# Shaping a minibinder against a DUF559 domain-containing protein

The starting design is a 68-residue minibinder that rests its first helix and the following loop against a DUF559 domain-containing protein.

Target sequence: MFDVWTRAELRATGMTSRAIRASLDSGQLVRARKGHYVRGDAPEALRKAAHVGGRLGCLSLLSECGVFVADSTRLHVHMERGDSRMRPIVGGGALGPAAQRRDLVLHWHALTEPPTSGAVDIVDALSHAIRCQEARFAVATLDSAIHLGILAVDQLDQVFGAVPARFRAIRPFIDSRAEAGTETLVRLPLRRWGCDVDLQVSIDGVRRVDLLVNGWLIIECDSKQFHSDWNQQRIDYQRDRALAALGFTVLRLTAEDILYRFEDVASALRGLIFANRRG

Starting design: MSIKIRFTPEELIRYFLDPPRPGDRVYLIRKDGSSETEEYTYSESESLVWLNDDFDLDAYEIIVELER

Structure prediction before any mutation:
Amino acid sequence: MFDVWTRAELRATGMTSRAIRASLDSGQLVRARKGHYVRGDAPEALRKAAHVGGRLGCLSLLSECGVFVADSTRLHVHMERGDSRMRPIVGGGALGPAAQRRDLVLHWHALTEPPTSGAVDIVDALSHAIRCQEARFAVATLDSAIHLGILAVDQLDQVFGAVPARFRAIRPFIDSRAEAGTETLVRLPLRRWGCDVDLQVSIDGVRRVDLLVNGWLIIECDSKQFHSDWNQQRIDYQRDRALAALGFTVLRLTAEDILYRFEDVASALRGLIFANRRG
Amino acid sequence: MSIKIRFTPEELIRYFLDPPRPGDRVYLIRKDGSSETEEYTYSESESLVWLNDDFDLDAYEIIVELER
């Protein structure tokens, strides 16, 4: 999936010069830069990282693997120390002023695992993601990676061994039961406020819910916008009513609110938890 | 009004377990006294310098200004 080949490497797989040219003409291969080729169906981020002159890494690699990251709008590229011929994401010139780097993030940290493709190893990508994100997003990224099976729990030692010791401060907050990064972003302050937060709780006769707080407050971290399907909305209303009948209160939060309007989310949570206690 | 609090590197990492408040500031002040100029590493729109591997955070005193 993340292969980048030189012409010599393509020929070593048995491709003739005519076959290579035909593959480029058909789009089965795409040239990322002079002498470097990717599959036509390769992730765009891989082609761009190879064009820049480095390897796909950090948040960009993790995003391609389906792992939660805080910012997927910039391209993260790992560069080997001593490589000075970097390119912008678009065009063939040398990488210019800082303004041209607004959509590109370069990582220079030594790799702990030898790369075997146009992407860095997952352990290095995660260690870089810890370094380049605010702590709450780093925890969410790690929870996501473990949940998806991208990182085994016993590999956490290897990841934290690859970052400065100060980052070990986030390790106690990892909870691999979280399915989405937005669930982690809501869980972190709730537990720090002293709430009991259970994840992925099955409520008999209704459904599995994202968060159960203090045994009575259900929080659904909806990663989708509005349902365009009225039937699905009706089912959600029916489920919420069933939960209310069982004594639960339901708060639905969008990913947009959690990521960009968390003060409003926190205010609602404080109102529900501290002002509306059952008495 | 604001309050300035000295942080350890670990405390700075933990500070970002919550979303930063818009008025909060982070100051990094060199311990060796080589400059009176404070380095400002955080605002709503700026990258955090402690994310750079080449940045020796241990060479700095960390002051977090919390807006009230």

The binder's Pro9, Glu10, Ile13 and Arg14 gather around target Arg166, Phe167 and Ala169, while its Leu17 meets Ala135, Phe173 and Arg192. In the loop, Asp18 forms a salt bridge with target Arg192, and Pro19 lies against target Arg136 and Phe262.

All structures and outcomes here are computed, and none is confirmed by experiment. Each variant is compared with the parent sequence, the best design so far.

## 1. D18Y and P19I

Problem: For binding, is the D18Y, P19I variant an upgrade or a downgrade?

Solution: A large predicted downgrade. It replaces both the acid paired with target Arg192 and the proline beside target Phe262. No reliable pose emerges, and the two effects cannot be separated.

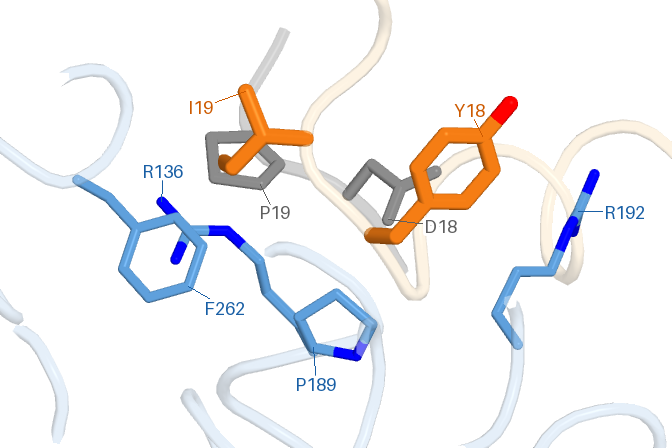
D18Y and P19I near target Arg136, Arg192 and Phe262, with old side chains gray, new ones orange and target residues blue. The close-ups each come from a single predicted structure, whose polar contacts are dashed; the discussion ignores those that don't recur across predictions.

## 2. E10D and P19K

Problem: What consequence do E10D and P19K have for binding?

Solution: Predicted binding becomes much weaker, with no dependable pose. E10D shortens a side chain touching target Arg166 and Ala169, and P19K puts positive charge near target Arg136. Either could hurt.

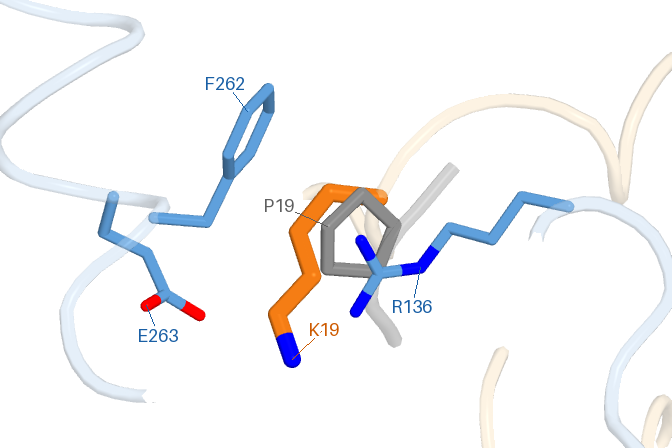
P19K near target Arg136, Phe262 and Glu263.

## 3. I13P

Problem: Were the binder to carry I13P, how would it fare?

Solution: Likely far worse than the parent sequence, and its placement becomes uncertain. Ile13 rests against target Arg166 and Phe167. Proline lacks a backbone NH and probably distorts the binder's helix.

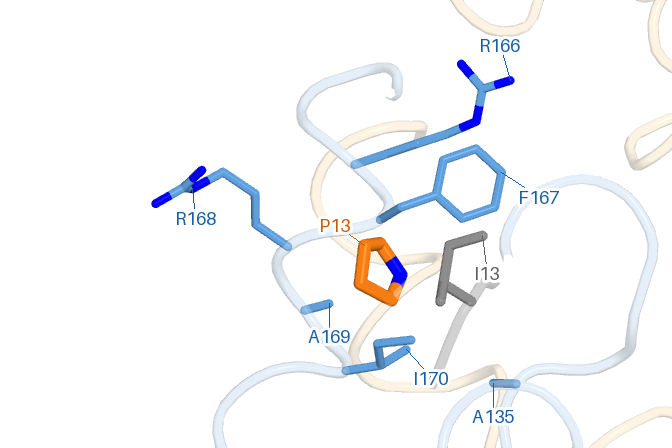
I13P, overlaid on the earlier pose, near target Arg166, Phe167 and Ala169.

## 4. P19Q

Problem: Is binding worse or better with P19Q?

Solution: Much worse in the prediction, with no trustworthy pose. Replacing Pro19 alone is enough, perhaps because its ring both stiffens the loop and fits against target Arg136 and Phe262.

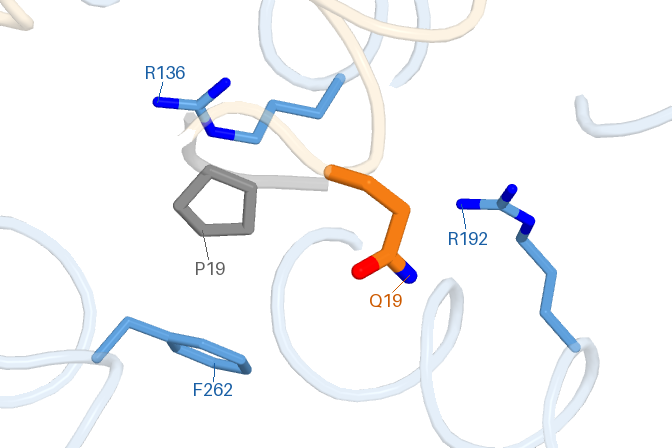
P19Q, overlaid on the earlier pose, near target Arg136, Arg192 and Phe262.

## 5. P20Y

Problem: Does the P20Y variant bind more tightly than the parent sequence?

Solution: Yes, it is predicted to. Pro20 only grazes target Glu134 and Arg136, whereas the larger tyrosine reaches target Glu263 and Arg270, which may explain the gain. The binder also shifts: its Ile13 trades target Phe167 for Ala169, and its Arg14 meets target Phe173. P20Y is carried forward.

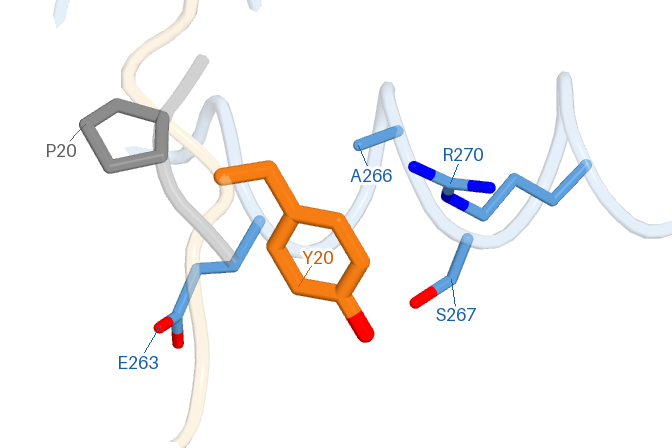
P20Y near target Glu263 and Arg270, with the old binder overlaid on the new pose.

## 6. I13Y and F16V

Problem: Is the I13Y, F16V variant an upgrade or a downgrade?

Solution: A steep computed downgrade, without a credible pose. Tyrosine may be too bulky for Ile13's place by target Arg166 and Ala169. The binder's Phe16 only brushes the target, but shrinking it could also matter.

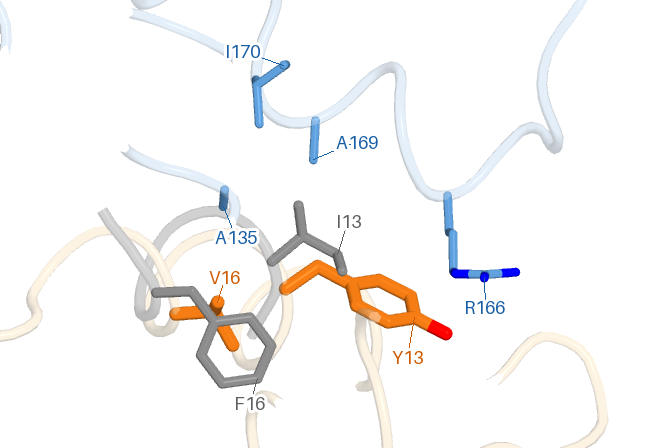
I13Y and F16V near target Ala135, Arg166 and Ala169.

## 7. L17I and Y20E

Problem: What do L17I and Y20E do to binding?

Solution: Predicted binding is about unchanged, so the parent sequence stays. Ile17 keeps leucine's contacts with target Ala135 and Phe173 and adds Ile170 and Leu188. Glu20 loses tyrosine's hold on target Glu263 and Arg270. A gain and a loss may cancel.

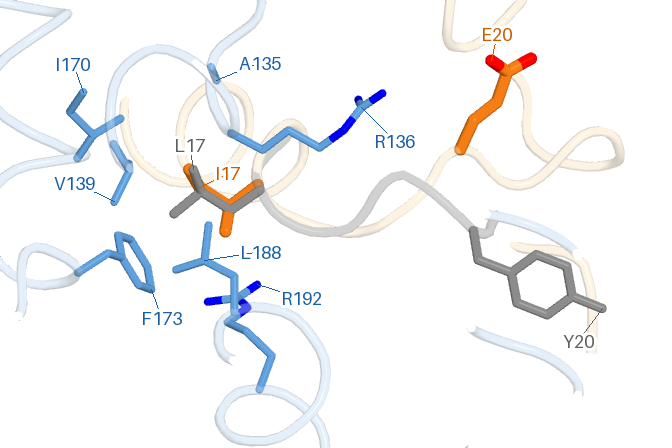
L17I and Y20E, with target Ala135, Ile170, Phe173 and Leu188.

## 8. R14S and P19W

Problem: How would the binder fare with R14S and P19W?

Solution: Likely worse than the parent sequence. Ser14 still touches target Phe173 but loses arginine's hydrogen bond to the backbone of target Ala169. Trp19 keeps proline's contacts with target Arg136 and Phe262, though it may loosen the loop. Either substitution could be responsible.

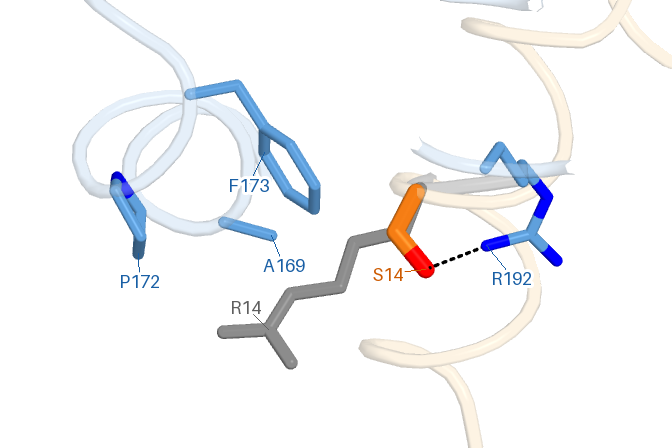
R14S near target Ala169, Pro172 and Phe173.

## 9. D18A

Problem: Is binding worse or better with D18A?

Solution: Far worse, as modelled. In the parent sequence, Asp18 hydrogen-bonds to target Trp193, while alanine merely touches target Pro189. The binder's Arg14 and Val49 also lose hydrogen bonds, suggesting that the aspartate steadies the wider interface.

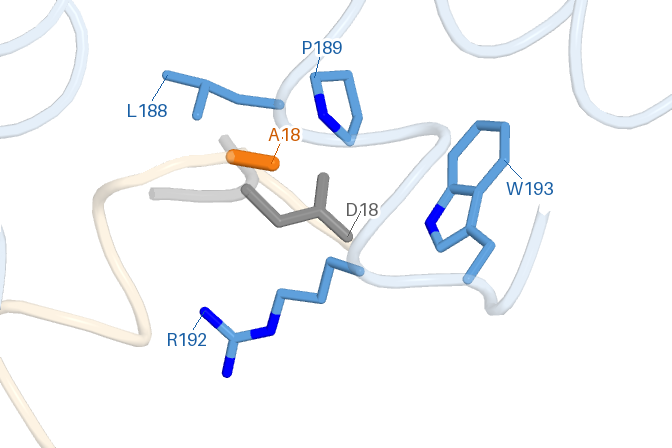
D18A near target Pro189, Arg192 and Trp193.

## 10. I13W and P19Y

Problem: Does the I13W, P19Y variant bind more tightly than the parent sequence?

Solution: No, it is expected to bind far less tightly, and its pose is unresolved. Large aromatics may fit poorly where Ile13 meets target Arg166 and Ala169, or where Pro19 meets target Arg136 and Phe262.

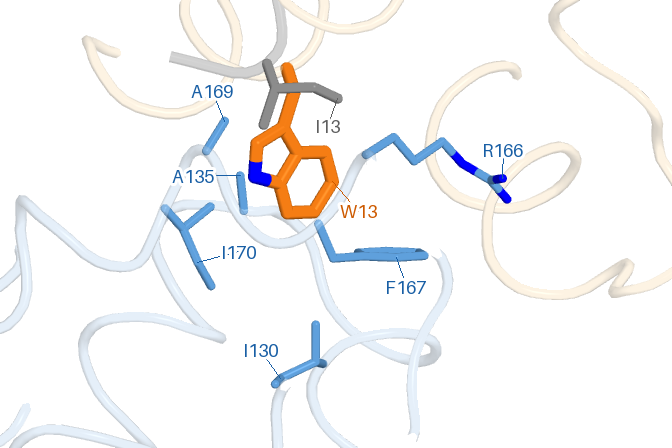
I13W near target Arg166, Phe167 and Ala169.

## 11. I5R and R21Y

Problem: Are I5R and R21Y together an upgrade or a downgrade?

Solution: A predicted upgrade, and both are carried forward. Arg21 sits near the like charge of target Arg192, whereas Tyr21 lies against target Arg270 and hydrogen-bonds to it. The binder's Asp18 regains its salt bridge with Arg192. Position 5 makes no lasting target contact either way, so R21Y seems the likelier cause, though it is not tested alone.

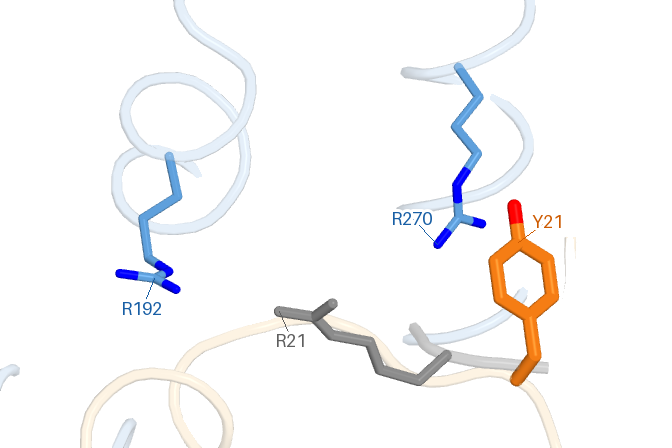
R21Y near target Arg192 and Arg270.

## 12. I13A and D18Y

Problem: What consequence do I13A and D18Y have for binding?

Solution: Computed binding becomes far weaker. Ala13 scarcely reaches target Arg166 and Ala169, where isoleucine rests. Tyr18 touches target Leu188, Pro189 and Arg192 but cannot form the salt bridge. Both losses plausibly contribute.

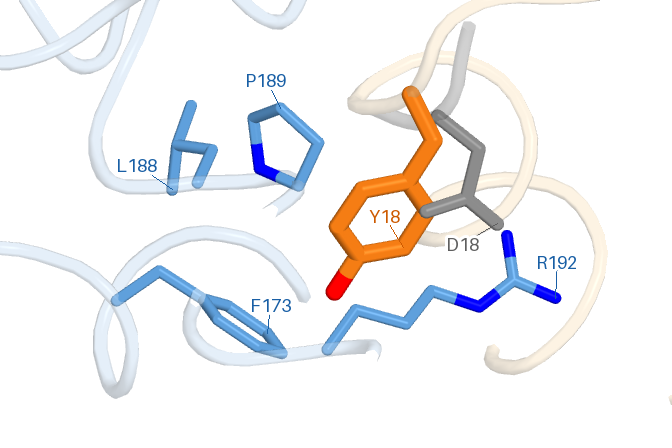
D18Y near target Leu188, Pro189 and Arg192.

## 13. D18Y and V49Q

Problem: Were the binder to carry D18Y and V49Q, how would it fare?

Solution: Likely much worse than the parent sequence. Tyr18 again forfeits the salt bridge to target Arg192. In the binder's second helix, Gln49 loses Val49's backbone hydrogen bond to target Arg166. The pose shifts, perhaps because both anchors go at once.

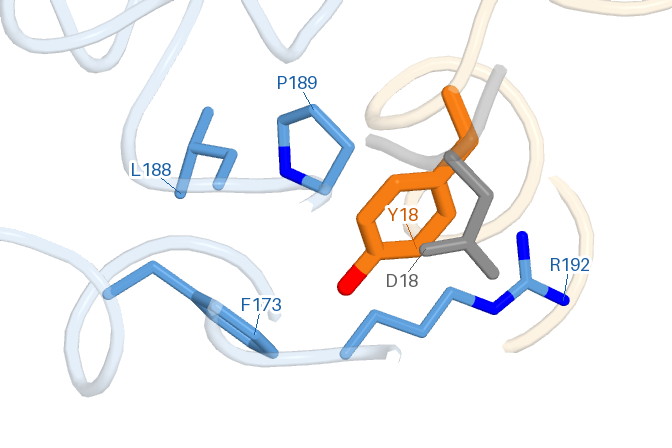
D18Y with target Phe173, Leu188, Pro189 and Arg192.

## 14. L17R

Problem: Is binding worse or better with L17R?

Solution: Far worse by prediction, with no convincing pose. Leu17 nestles among target Ala135, Ile170 and Phe173, flanked by Arg136 and Arg192. Arginine would probably bury a charge in this hydrophobic patch, close to like charges.

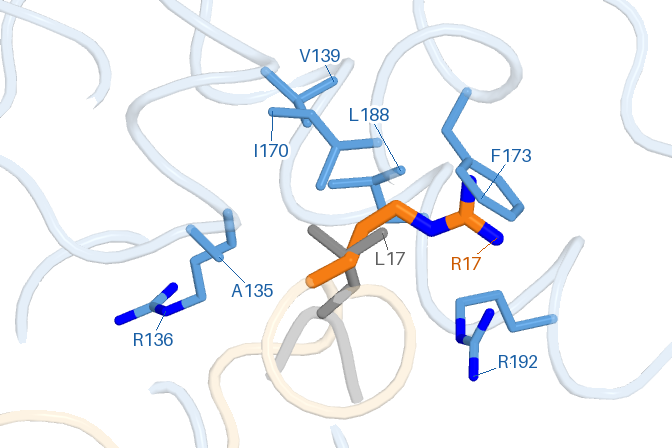
L17R, overlaid on the earlier pose, near target Ala135, Ile170, Phe173 and Arg192.

## 15. D18Y and E46N

Problem: Does the D18Y, E46N variant bind more tightly than the parent sequence?

Solution: No, less tightly, as modelled. Tyr18 again gives up the salt bridge. Asn46 still touches target Glu134 without glutamate's like charge, but loses a hydrogen bond to the backbone of target Ala135. Reduced repulsion might explain why this drop is milder than in the other D18Y variants.

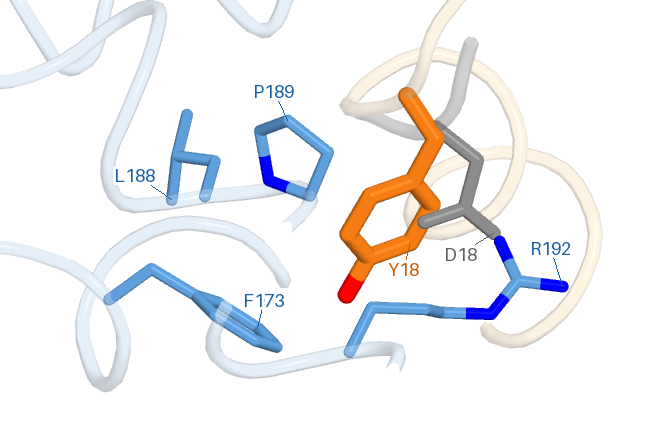
D18Y beside target Leu188, Pro189 and Arg192.

## 16. L51F

Problem: Is the L51F variant an upgrade or a downgrade?

Solution: A predicted upgrade, and it is kept. Phe51 retains leucine's contacts with target Cys132 and Gln133 and adds Glu134. The binder's Trp50 gains a backbone hydrogen bond to target Arg166, and its Asp53 a salt bridge, while its Glu46 and Asn52 lose hydrogen bonds. The broader ring may seat this region better.

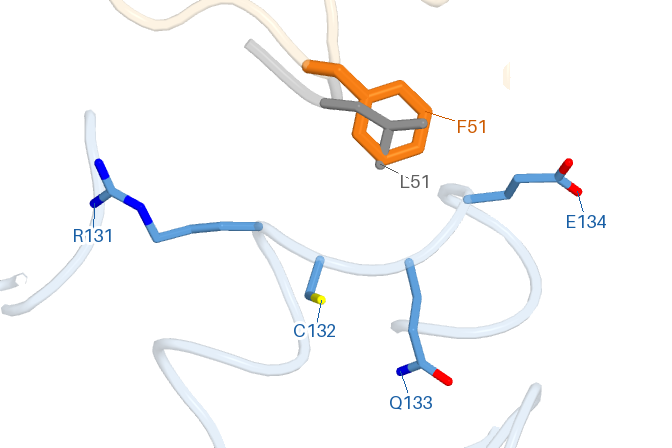
L51F near target Cys132, Gln133 and Glu134.

## What this target wants

The best design carries I5R, P20Y, R21Y and L51F. It is predicted to bind far better than the start, with a confidently modelled interface.

Final design: MSIKRRFTPEELIRYFLDPYYPGDRVYLIRKDGSSETEEYTYSESESLVWFNDDFDLDAYEIIVELER

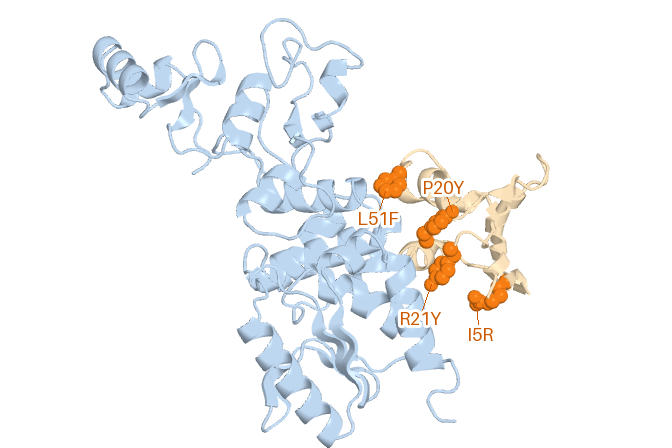
The final complex, with the target pale blue, the binder pale orange and side chains that differ from the start as orange spheres.

On the binder's first helix, the predictions favor medium-sized aliphatic side chains: Ile13 against target Arg166 and Ala169, and leucine, or possibly isoleucine, at 17 against target Ala135, Ile170 and Phe173. Between them, Arg14 hydrogen-bonds to the target's backbone.

In the loop, they favor Asp18 paired with target Arg192, Pro19 against target Phe262, and tyrosines at 20 and 21, the latter bonding to target Arg270. Farther along, the binder's aromatic Trp50 and Phe51 cover the surface around target Gln133 and Glu134, and its Asp53 pairs with target Arg131 and Arg166.

The predictions argue against replacing the binder's Asp18 or Pro19, putting proline at 13, or placing positive charge at 17 and probably 21. Much larger or smaller residues at 13 also look unfavorable, although they appear only alongside other substitutions.